Which side chains suit a Bradyrhizobium YbaY lipoprotein? An antibody Fv, swap by swap

A tryptophan near the target's C-terminus is the landmark of this site, with arginines nearby and a small hydrophobic loop alongside. The target is a YbaY family lipoprotein from Bradyrhizobium, possibly just one domain of it, and the binder is an antibody Fv. Every structure and outcome here is computed, and none has been checked by experiment.

Target: MEITGTLRVTDRGEVGALRGIVRLEDVTLADARSRVIATGPIVLQQGEDEGRFSISIPDDIERRAQYILSARLEGEHLQTGRACVFGTVVAYPWQPHDPPQDHLIVARRWTRQSN

Starting Fv: VH: QVQLQQSGAELVKPGASVKLSCKASGYTFTDLFFYWVKQRPGQGLEWIGEIFVEEGDTNFNEKFKSKATLTVDKSSSTAYMQLSSLTSEDSAVYYCTRLRFRLYWGQGTLVTVSA VL: DIQMTQSPASLSVSVGETVTITCRASENINNLVAWYQQKQGKSPQLLVYAASQLADGVPSRFSGSGSGTQYSLKINSLQSEDFGSYYCQHLFTLPWTFGGGTKLEIK

Computed backbone of the complex, before any changes:
Amino acid sequence: MEITGTLRVTDRGEVGALRGIVRLEDVTLADARSRVIATGPIVLQQGEDEGRFSISIPDDIERRAQYILSARLEGEHLQTGRACVFGTVVAYPWQPHDPPQDHLIVARRWTRQSN
Amino acid sequence: QVQLQQSGAELVKPGASVKLSCKASGYTFTDLFFYWVKQRPGQGLEWIGEIFVEEGDTNFNEKFKSKATLTVDKSSSTAYMQLSSLTSEDSAVYYCTRLRFRLYWGQGTLVTVSA
Amino acid sequence: DIQMTQSPASLSVSVGETVTITCRASENINNLVAWYQQKQGKSPQLLVYAASQLADGVPSRFSGSGSGTQYSLKINSLQSEDFGSYYCQHLFTLPWTFGGGTKLEIK
């Protein structure tokens, strides 16, 4: 079983290629850290604001849990070489019984670009 | 369980500075943001700025860029906001929040600026 | 900066009525909207995230909807504990601005 979609980044700025992962996380326990169930790689080349992802889902996934999609990507500032982190900030719900669909998740810069 | 405990109420004079704290209890202090919100009595909410815990990077609402300084102490799991050159306009309740994909709010810290 | 225009600024309603609070963003924010309830003397509490998803423990009489630039929070069958202030916030690009708030008073 696969989850497919597009990751869009905002506030890209002067950052080189972004490399990271898209995650399926179990968030059923509201006061606990999420549990990562599955991941898929994501790469955005310099100048690309979108990239495709695919996550392979275990066949025995718990059907009653609450799941979200999340992402974290890293790259470097083109002039300074400083590490830059992008990621999702809101939950993107996913449920095992949902019809197959192409997801859109949006990440933004987590680190500050001072110019 | 995750909780945010903020420092106690402050009574300060115009022109002074104050440093507010927000201690997170949890097993991991990385991979997340703290952000701060201002609320004047009987008024709405204003986003002040954020700090990315892993790198210490900050982003500010332009309105607060010269007013607020954000720091974090990873060893004590504590985020700080310093407010400088206080005026009566700075009298408010200040909330910290912990952001990743699940939002937690502190109880708020009342700051009163009085001659 | 993205502006969030929230209306109405206040409402006076009776227990059992249905209310709708709206927020309009100055540009498309891709459903990256949160709604908060703030009771007198308390910190804000998350009601809805991602425009339509209820936070854990939020009663089903609350619902969020919308897309693009237009978003709504609906409270069906208002209860006495629902009075207080309500805020929207976008989480699309920085800064993460709030709507001006809606004070909900029980008639």
């Amino acid at each position: 079983m696969e989850i497919t979609g597009t990751l869009r980044v905002t506030d890209r700025g002067e950052v080189g290629a972004l490399r990271g992962i898209v995650r399926l996380e179990d968030v059923t326990l509201a006061d606990a850290r999420s549990r990562v169930i599955a991941t898929g790689p994501i790469v955005l080349q310099q100048g690309e604001d979108e990239g495709r992802f695919s996550i392979s889902i275990p066949d025995d996934i718990e059907r009653r849990a609450q799941y979200i999609l999340s992402a974290r990507l890293e790259g470097e500032h083109l002039q300074t070489g400083r590490a830059c982190v992008f990621g999702t900030v809101v939950a993107y719900p996913w449920q095992p019984h949902d019809p197959p669909q192409d997801h859109l998740i949006v990440a933004r810069r987590w680190t500050r670009q001072s110019n | 369980q995750v909780q945010l405990q903020q420092s106690g109420a402050e009574l300060v004079k115009p022109g002074a500075s104050v440093k507010l704290s927000c201690k997170a209890s949890g097993y991991t202090f990385t991979d997340l943001f703290f952000y701060w919100v201002k609320q004047r009595p009987g008024q709405g909410l204003e986003w002040i700025g954020e700090i990315f815990v892993e790198e210490g990077d900050t982003n500010f609402n332009e309105k607060f860029k010269s007013k607020a300084t954000l720091t974090v102490d990873k060893s004590s799991s504590t985020a700080y906001m310093q407010l400088s050159s206080l005026t009566s306009e700075d009298s408010a309740v200040y909330y910290c929040t912990r952001l990743r994909f699940r939002l937690y709010w502190g109880q708020g810290t009342l700051v009163t600026v009085s001659a | 900066d993205i502006q969030m225009t929230q209306s109405p600024a206040s409402l006076s309603v009776s227990v059992g009525e249905t209310v709708t609070i709206t927020c309009r963003a100055s540009e498309n924010i891709n459903n990256l909207v949160a709604w908060y309830q703030q009771k007198q003397g308390k910190s804000p509490q998350l009601l809805v995230y991602a425009a339509s998803q209820l936070a854990d423990g939020v009663p089903s009489r609350f619902s969020g909807s919308g897309s693009g630039t237009q978003y709504s929070l609906k409270i069906n069958s208002l209860q006495s504990e629902d009075f207080g202030s309500y805020y929207c916030q976008h989480l699309f690009t920085l800064p993460w601005t709030f709507g001006g708030g809606t004070k909900l008073e029980i008639k």

Numbering runs sequentially along each chain, not by an antibody scheme. Binder residues are marked heavy or light, and unmarked ones belong to the target. A script picks the swaps, and each variant is built on and compared with the best design so far, the template.

1. Heavy T28S/F33T/F52I. Heavy T28 has no stable contact, while heavy F33 and F52 flank W110, the latter also reaching T111. So here's the deal: this variant is predicted to bind far worse, with no reliable pose. Removing both rings around the tryptophan is the likely cause, though no swap is tested alone.

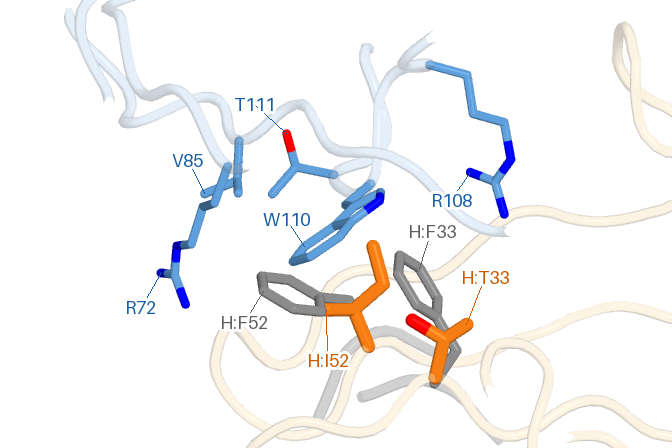
Heavy F33T/F52I overlaid on the earlier pose near R108, W110 and T111, with old side chains gray, new ones orange and target residues blue. Only one of the repeated predictions is pictured each time, with dashes for its possible hydrogen bonds; the discussion ignores those that don't recur across predictions.

2. Heavy R102L. This CDR-H3 arginine hydrogen-bonds to the V27 backbone and rests against A30. Carrying leucine, the binder is expected to bind far worse than the template, and cannot be placed with confidence. Exposed loop backbone probably needs a long hydrogen-bond donor, a role leucine cannot fill.

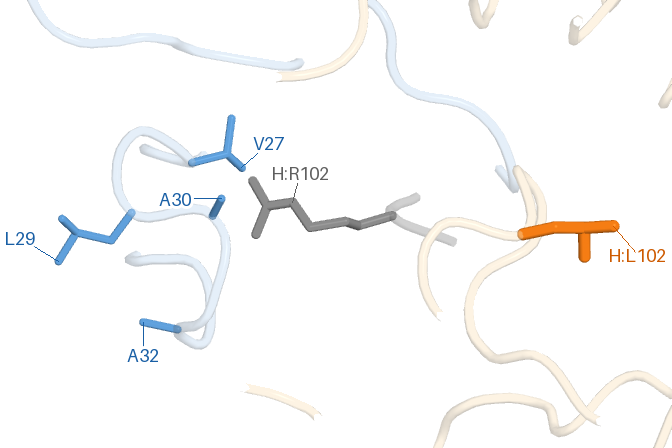
Heavy R102L overlaid on the earlier pose beside V27, L29 and A30.

3. Light N30Y. The CDR-L1 asparagine only grazes R8 and V106. Relative to the template, the swap makes a far better predicted binder and is kept. Tyrosine lies against R8 and L104, while heavy T30 gains R33 and light L94 gains R108. The ring plausibly covers strand surface that asparagine is too short to reach.

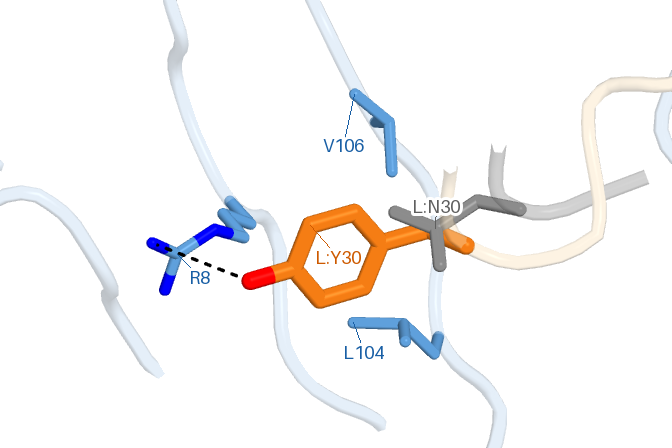
Light N30Y with R8, L104 and V106.

4. Heavy L32V/L99V/R100Y. Heavy L32 touches W110, heavy L99 touches V89, and heavy R100 forms a salt bridge with E25. The prediction comes back looser than the template. Heavy V32 loses its contact, heavy V99 only brushes V89, and heavy Y100 hardly meets E25 or V89. Shortening both leucines may loosen the hydrophobic fit, but the lost salt bridge confounds that reading.

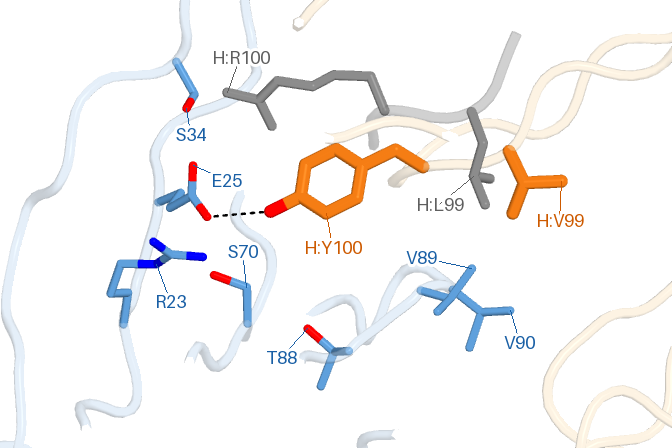
Heavy L99V/R100Y near R23, E25 and V89.

5. Heavy D31E/F101H with light W96Y. In this template heavy D31 has no lasting partner, heavy F101 sits against V27, S34 and I68, and light W96 against V89 and R108. This one is predicted to bind better, and all three swaps carry forward. Heavy E31 forms salt bridges with R23 and R72 and touches W110. Heavy H101 keeps I68 and makes a backbone-to-backbone hydrogen bond with V89, while light Y96 hydrogen-bonds to R108. Glutamate's extra reach seems to suit the arginines, though the credit is shared.

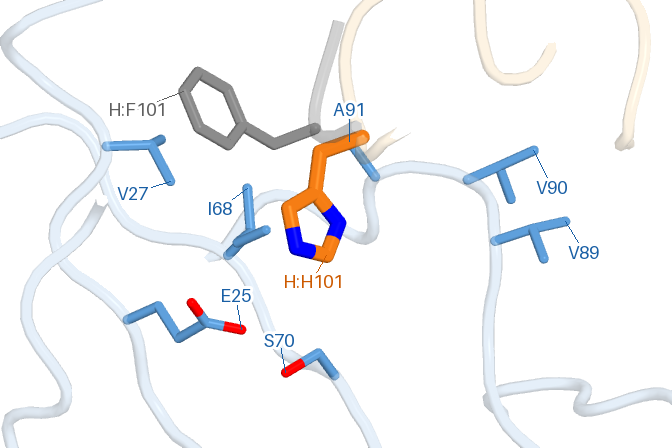
Heavy F101H among V27, I68 and V89.

6. Heavy D57L with light Y49F/F92L. Heavy D57 contacts T111 and R112 and hydrogen-bonds to the latter's backbone. Light Y49 touches A91, and light F92 covers T10 and V106. With these swaps, modelled binding falls below the template's. Both leucines make only glancing contact, light F49 shifts to P93, and heavy E54 loses its salt bridge with R72. The missing backbone bond and smaller CDR-L3 side chain probably both contribute.

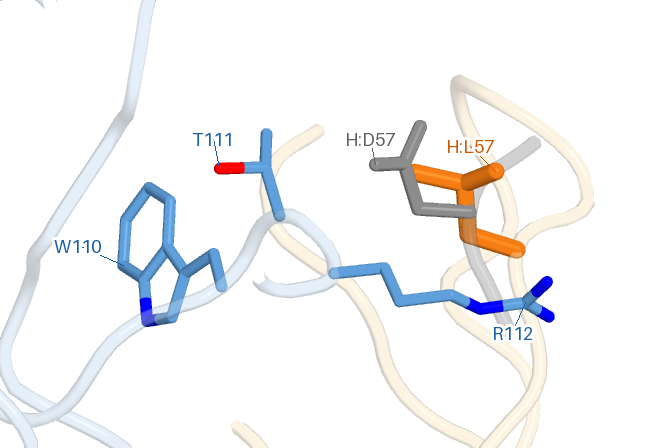
Heavy D57L beside W110, T111 and R112.

7. Light F92W. The phenylalanine covers T10 and V106. Against the template, tryptophan makes a poorer predicted binder. It keeps the same partners, but light T93 loses T10 and heavy Y27 loses R33. The larger ring may nudge its neighbors without adding anything useful.

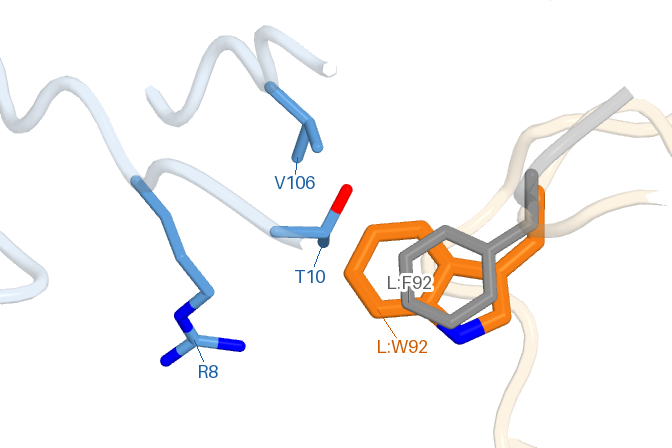
Light F92W with R8, T10 and V106.

8. Light Y49P/T93L/L94P. These residues touch A91, T10 and R108, respectively. The computed result is far looser binding. Light P49 loses contact, light L93 moves to D11, and light P94 stays with R108. Heavy F33 also loses V89, and light Y30 loses L104. Prolines in the framework and CDR-L3 may distort the backbone that positions other contacts.

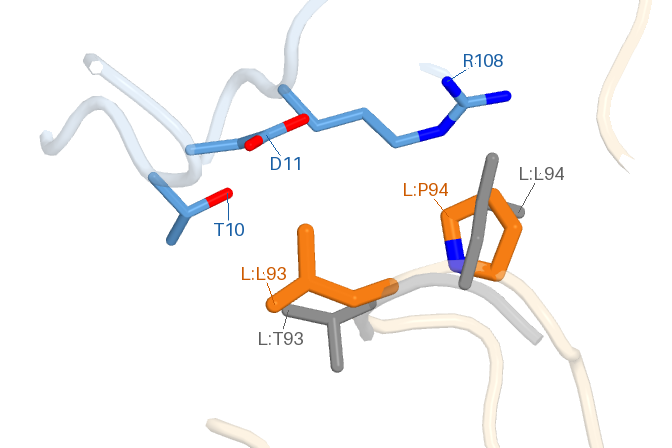
Light T93L/L94P near T10, D11 and R108.

9. Heavy N59D/L99I with light L32R. Heavy N59 skims R112, heavy L99 meets V89, and light L32 nestles against V90, V106 and target Y92. Here the prediction is far worse binding, with no trustworthy pose. A long cation on that largely hydrophobic patch is my suspect, although the branched isoleucine could matter too.

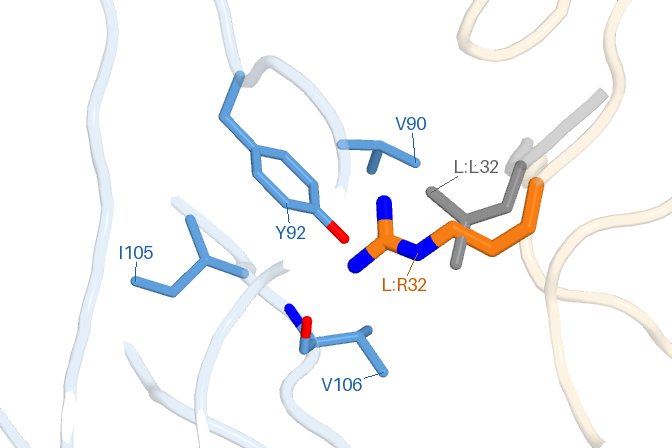
Light L32R overlaid on the earlier pose near target V90, Y92 and V106.

10. Light L32N/Q53H/F92Y. Light L32 touches V90, V106 and target Y92, light Q53 touches P93, and light F92 touches T10 and V106. Carrying these, the binder is predicted to beat the template, and replaces it. Light N32 hydrogen-bonds to target Y92, and light H53 stays against P93. Light Y92 keeps the old contacts and adds a hydrogen bond to R8, while heavy R102 gains the T28 backbone. Well-placed neutral polar groups probably help, but no swap is isolated.

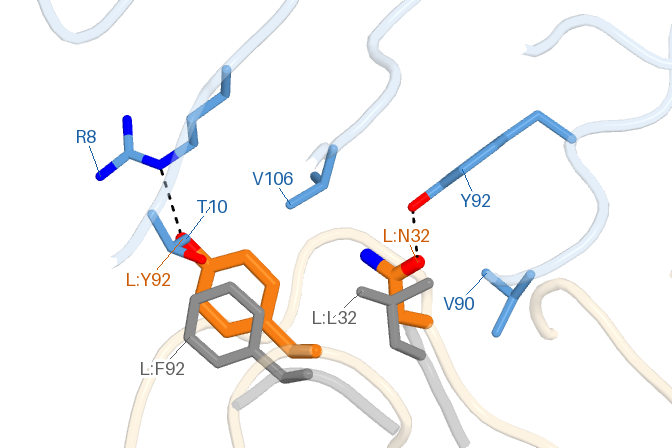
Light L32N/F92Y with target R8, T10, Y92 and V106.

11. Heavy F29M/R102S with light H53Y. Heavy F29 rests against A32 and R33, and light H53 against P93. Heavy R102 touches A30 and hydrogen-bonds to Q66 and the V27 and T28 backbone. Relative to the template, this is a poorer predicted binder. Light Y53 keeps P93, but neither new heavy side chain holds a contact. Serine is polar yet presumably too short, which fits the earlier leucine result: this position seems to need both reach and donors.

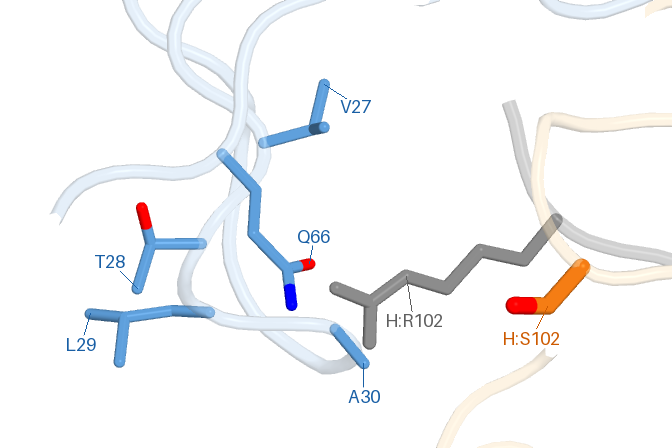
Heavy R102S near V27, T28, A30 and Q66.

12. Heavy L32S/R100Q with light T93N. Heavy L32 now has no regular partner, heavy R100 pairs with E25 but lies close to the like-charged R23, and light T93 touches T10. Predicted binding comes out on par, so the template stays. Heavy S32 remains out of contact, heavy Q100 only grazes V89, and light N93 keeps T10. The salt bridge looks dispensable, perhaps because repulsion from R23 offsets it.

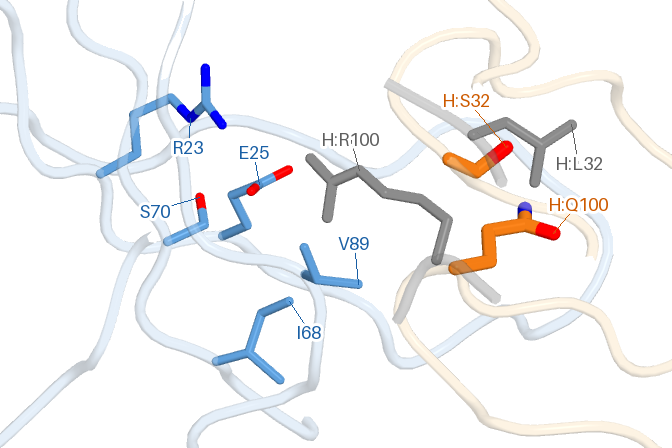
Heavy L32S/R100Q with R23, E25 and V89.

13. Heavy F52G with light Y30P/Y92H. Heavy F52 touches W110, light Y30 covers R8 and L104, and light Y92 hydrogen-bonds to R8 while covering T10 and V106. This variant is predicted to bind worse. Glycine makes no contact, proline reaches only V106, and histidine scarcely meets T10 or V106. Heavy E31 and E54 both lose R72. Giving up so much aromatic surface likely unsettles both chains.

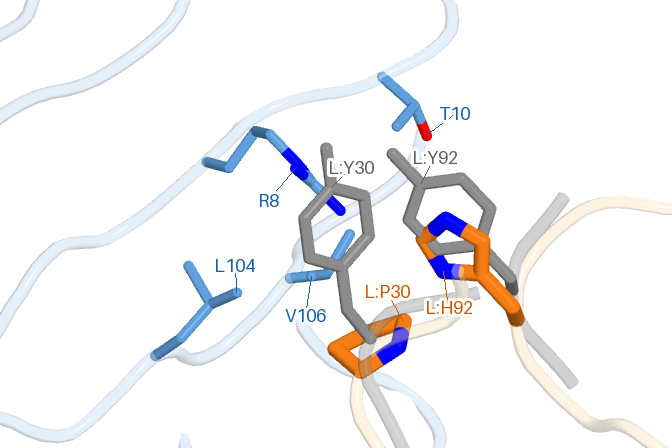
Light Y30P/Y92H near R8, T10, L104 and V106.

14. Heavy F29W with light N32K/Y96N. Heavy F29 contacts A32 and R33, light N32 hydrogen-bonds to target Y92, and light Y96 to R108. With these swaps, expected binding drops far below the template's, and no dependable pose emerges. Lysine repeats the positive charge tried at light 32, and asparagine may fall short of R108, but the causes cannot be separated.

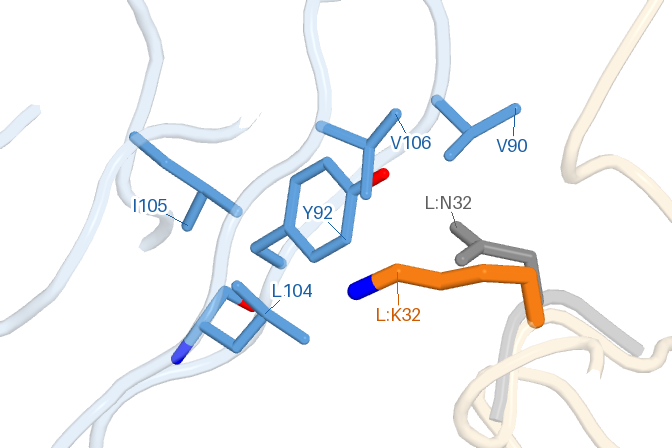
Light N32K overlaid on the earlier pose near target V90, Y92 and V106.

15. Heavy T58D with light T93Y/Y96I. Heavy T58 brushes R112, light T93 touches T10, and light Y96 hydrogen-bonds to R108. Compared with the template, the result is a weaker predicted binder. Heavy D58 gains a salt bridge with R112 and light Y93 keeps T10, but light I96 makes no contact and heavy F33 loses R108. A new peripheral ion pair apparently cannot repay losses around R108.

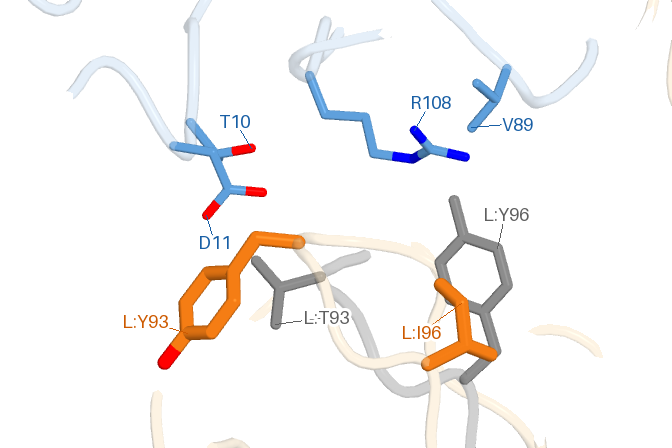
Light T93Y/Y96I with T10, V89 and R108.

16. Heavy F33L/E50D with light L94K. All three original residues meet R108, heavy E50 through a salt bridge, and heavy F33 also touches V89 and W110. The prediction is far looser binding, without a credible pose. Removing a ring, shortening the acid and adding a positive charge plausibly dismantle the arginine's surroundings.

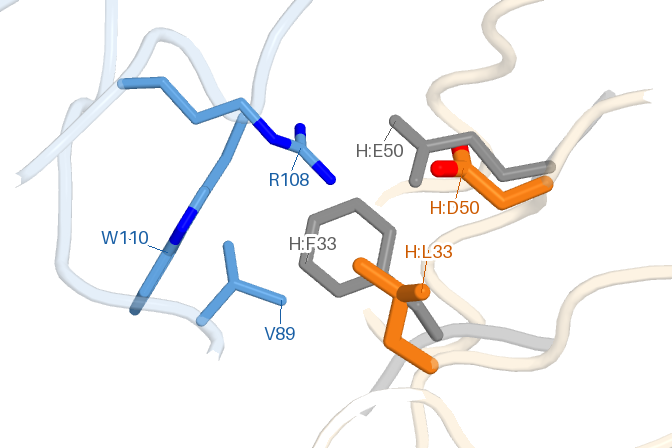
Heavy F33L/E50D overlaid on the earlier pose around V89, R108 and W110.

17. Heavy L99F with light Y49H/L94A. Heavy L99 touches V89 and V90, light Y49 spans A91 and P93, and light L94 meets R108. This combination is modelled to bind worse. Heavy F99 keeps both valines, but light H49 retains only P93 and light A94 loses R108. The trimmed light-chain contacts are the likelier explanation, though the bulkier phenylalanine is not cleared.

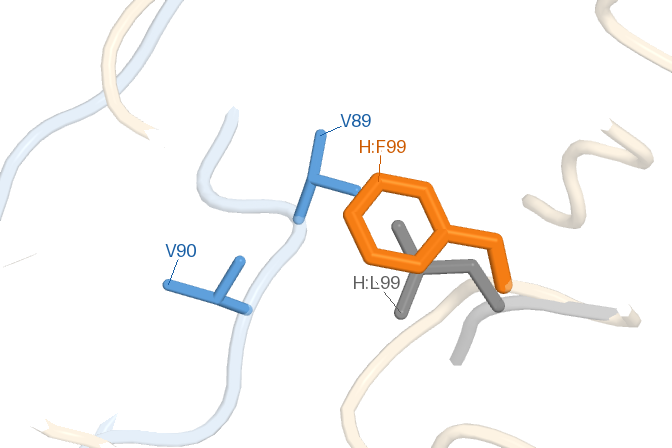
Heavy L99F against V89 and V90.

18. Heavy R100L with light D56N/Y96K. Heavy R100 pairs with E25, light D56 hydrogen-bonds to Q66, and light Y96 to R108. Carrying these, the binder is predicted to fare far worse than the template, with its placement uncertain. Since glutamine is tolerated at heavy 100, the lost salt bridge seems an insufficient explanation. Lysine facing R108 is a stronger suspect.

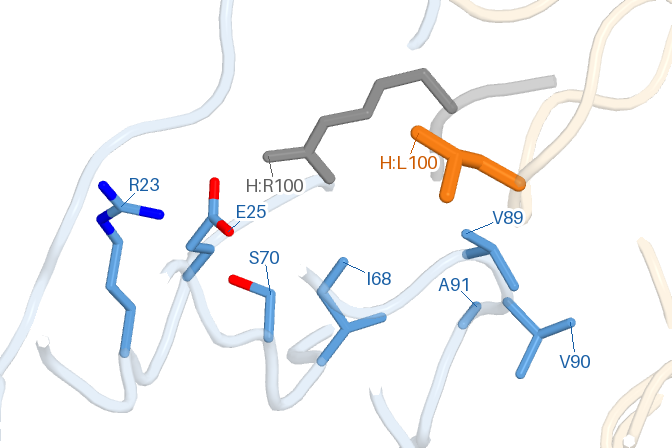
Heavy R100L near R23, E25 and V89.

The best design is variant 10, which carries heavy D31E/F101H and light N30Y/L32N/Q53H/F92Y/W96Y. It is predicted to bind far better than the starting Fv, with a confidently modelled interface.

Final Fv: VH: QVQLQQSGAELVKPGASVKLSCKASGYTFTELFFYWVKQRPGQGLEWIGEIFVEEGDTNFNEKFKSKATLTVDKSSSTAYMQLSSLTSEDSAVYYCTRLRHRLYWGQGTLVTVSA VL: DIQMTQSPASLSVSVGETVTITCRASENIYNNVAWYQQKQGKSPQLLVYAASHLADGVPSRFSGSGSGTQYSLKINSLQSEDFGSYYCQHLYTLPYTFGGGTKLEIK

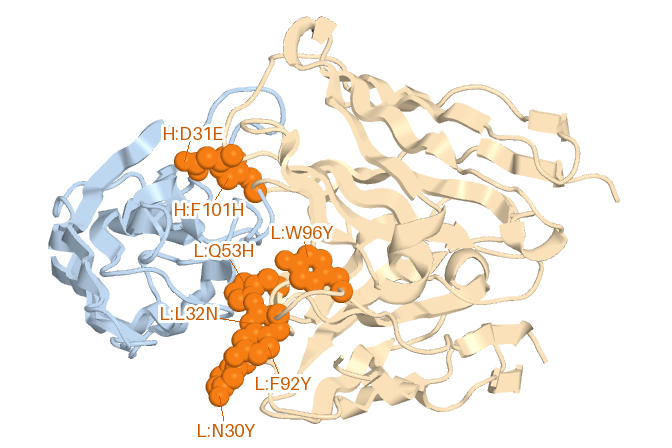
The final complex, with the target pale blue, the binder pale orange and side chains that differ from the start as orange spheres.

So what does this target want? The clearest predictions, from single swaps, favor tyrosine at light 30 over R8 and L104, and arginine at heavy 102 reaching the V27 and T28 backbone.

The rest leans mostly on grouped swaps. Around W110 and R108, the predictions favor phenylalanines at heavy 33 and 52, glutamate at heavy 50, leucine at light 94 and tyrosine at light 96. They favor acids at heavy 31, 54 and 57 facing R23, R72 and R112, leucine at heavy 99 against V89 and V90, and histidine at heavy 101 by I68. On the light chain, they favor tyrosine at 92 for R8, asparagine at 32 for the target's Y92, and tyrosine at 49 over A91 and P93. Heavy 32, heavy 100 and light 93 appear to tolerate small or neutral polar replacements.

The same predictions argue against positive charge at light 32 or beside R108, prolines at the light-chain contacts tried, tryptophan at light 92, and shrinking the aromatics that flank W110.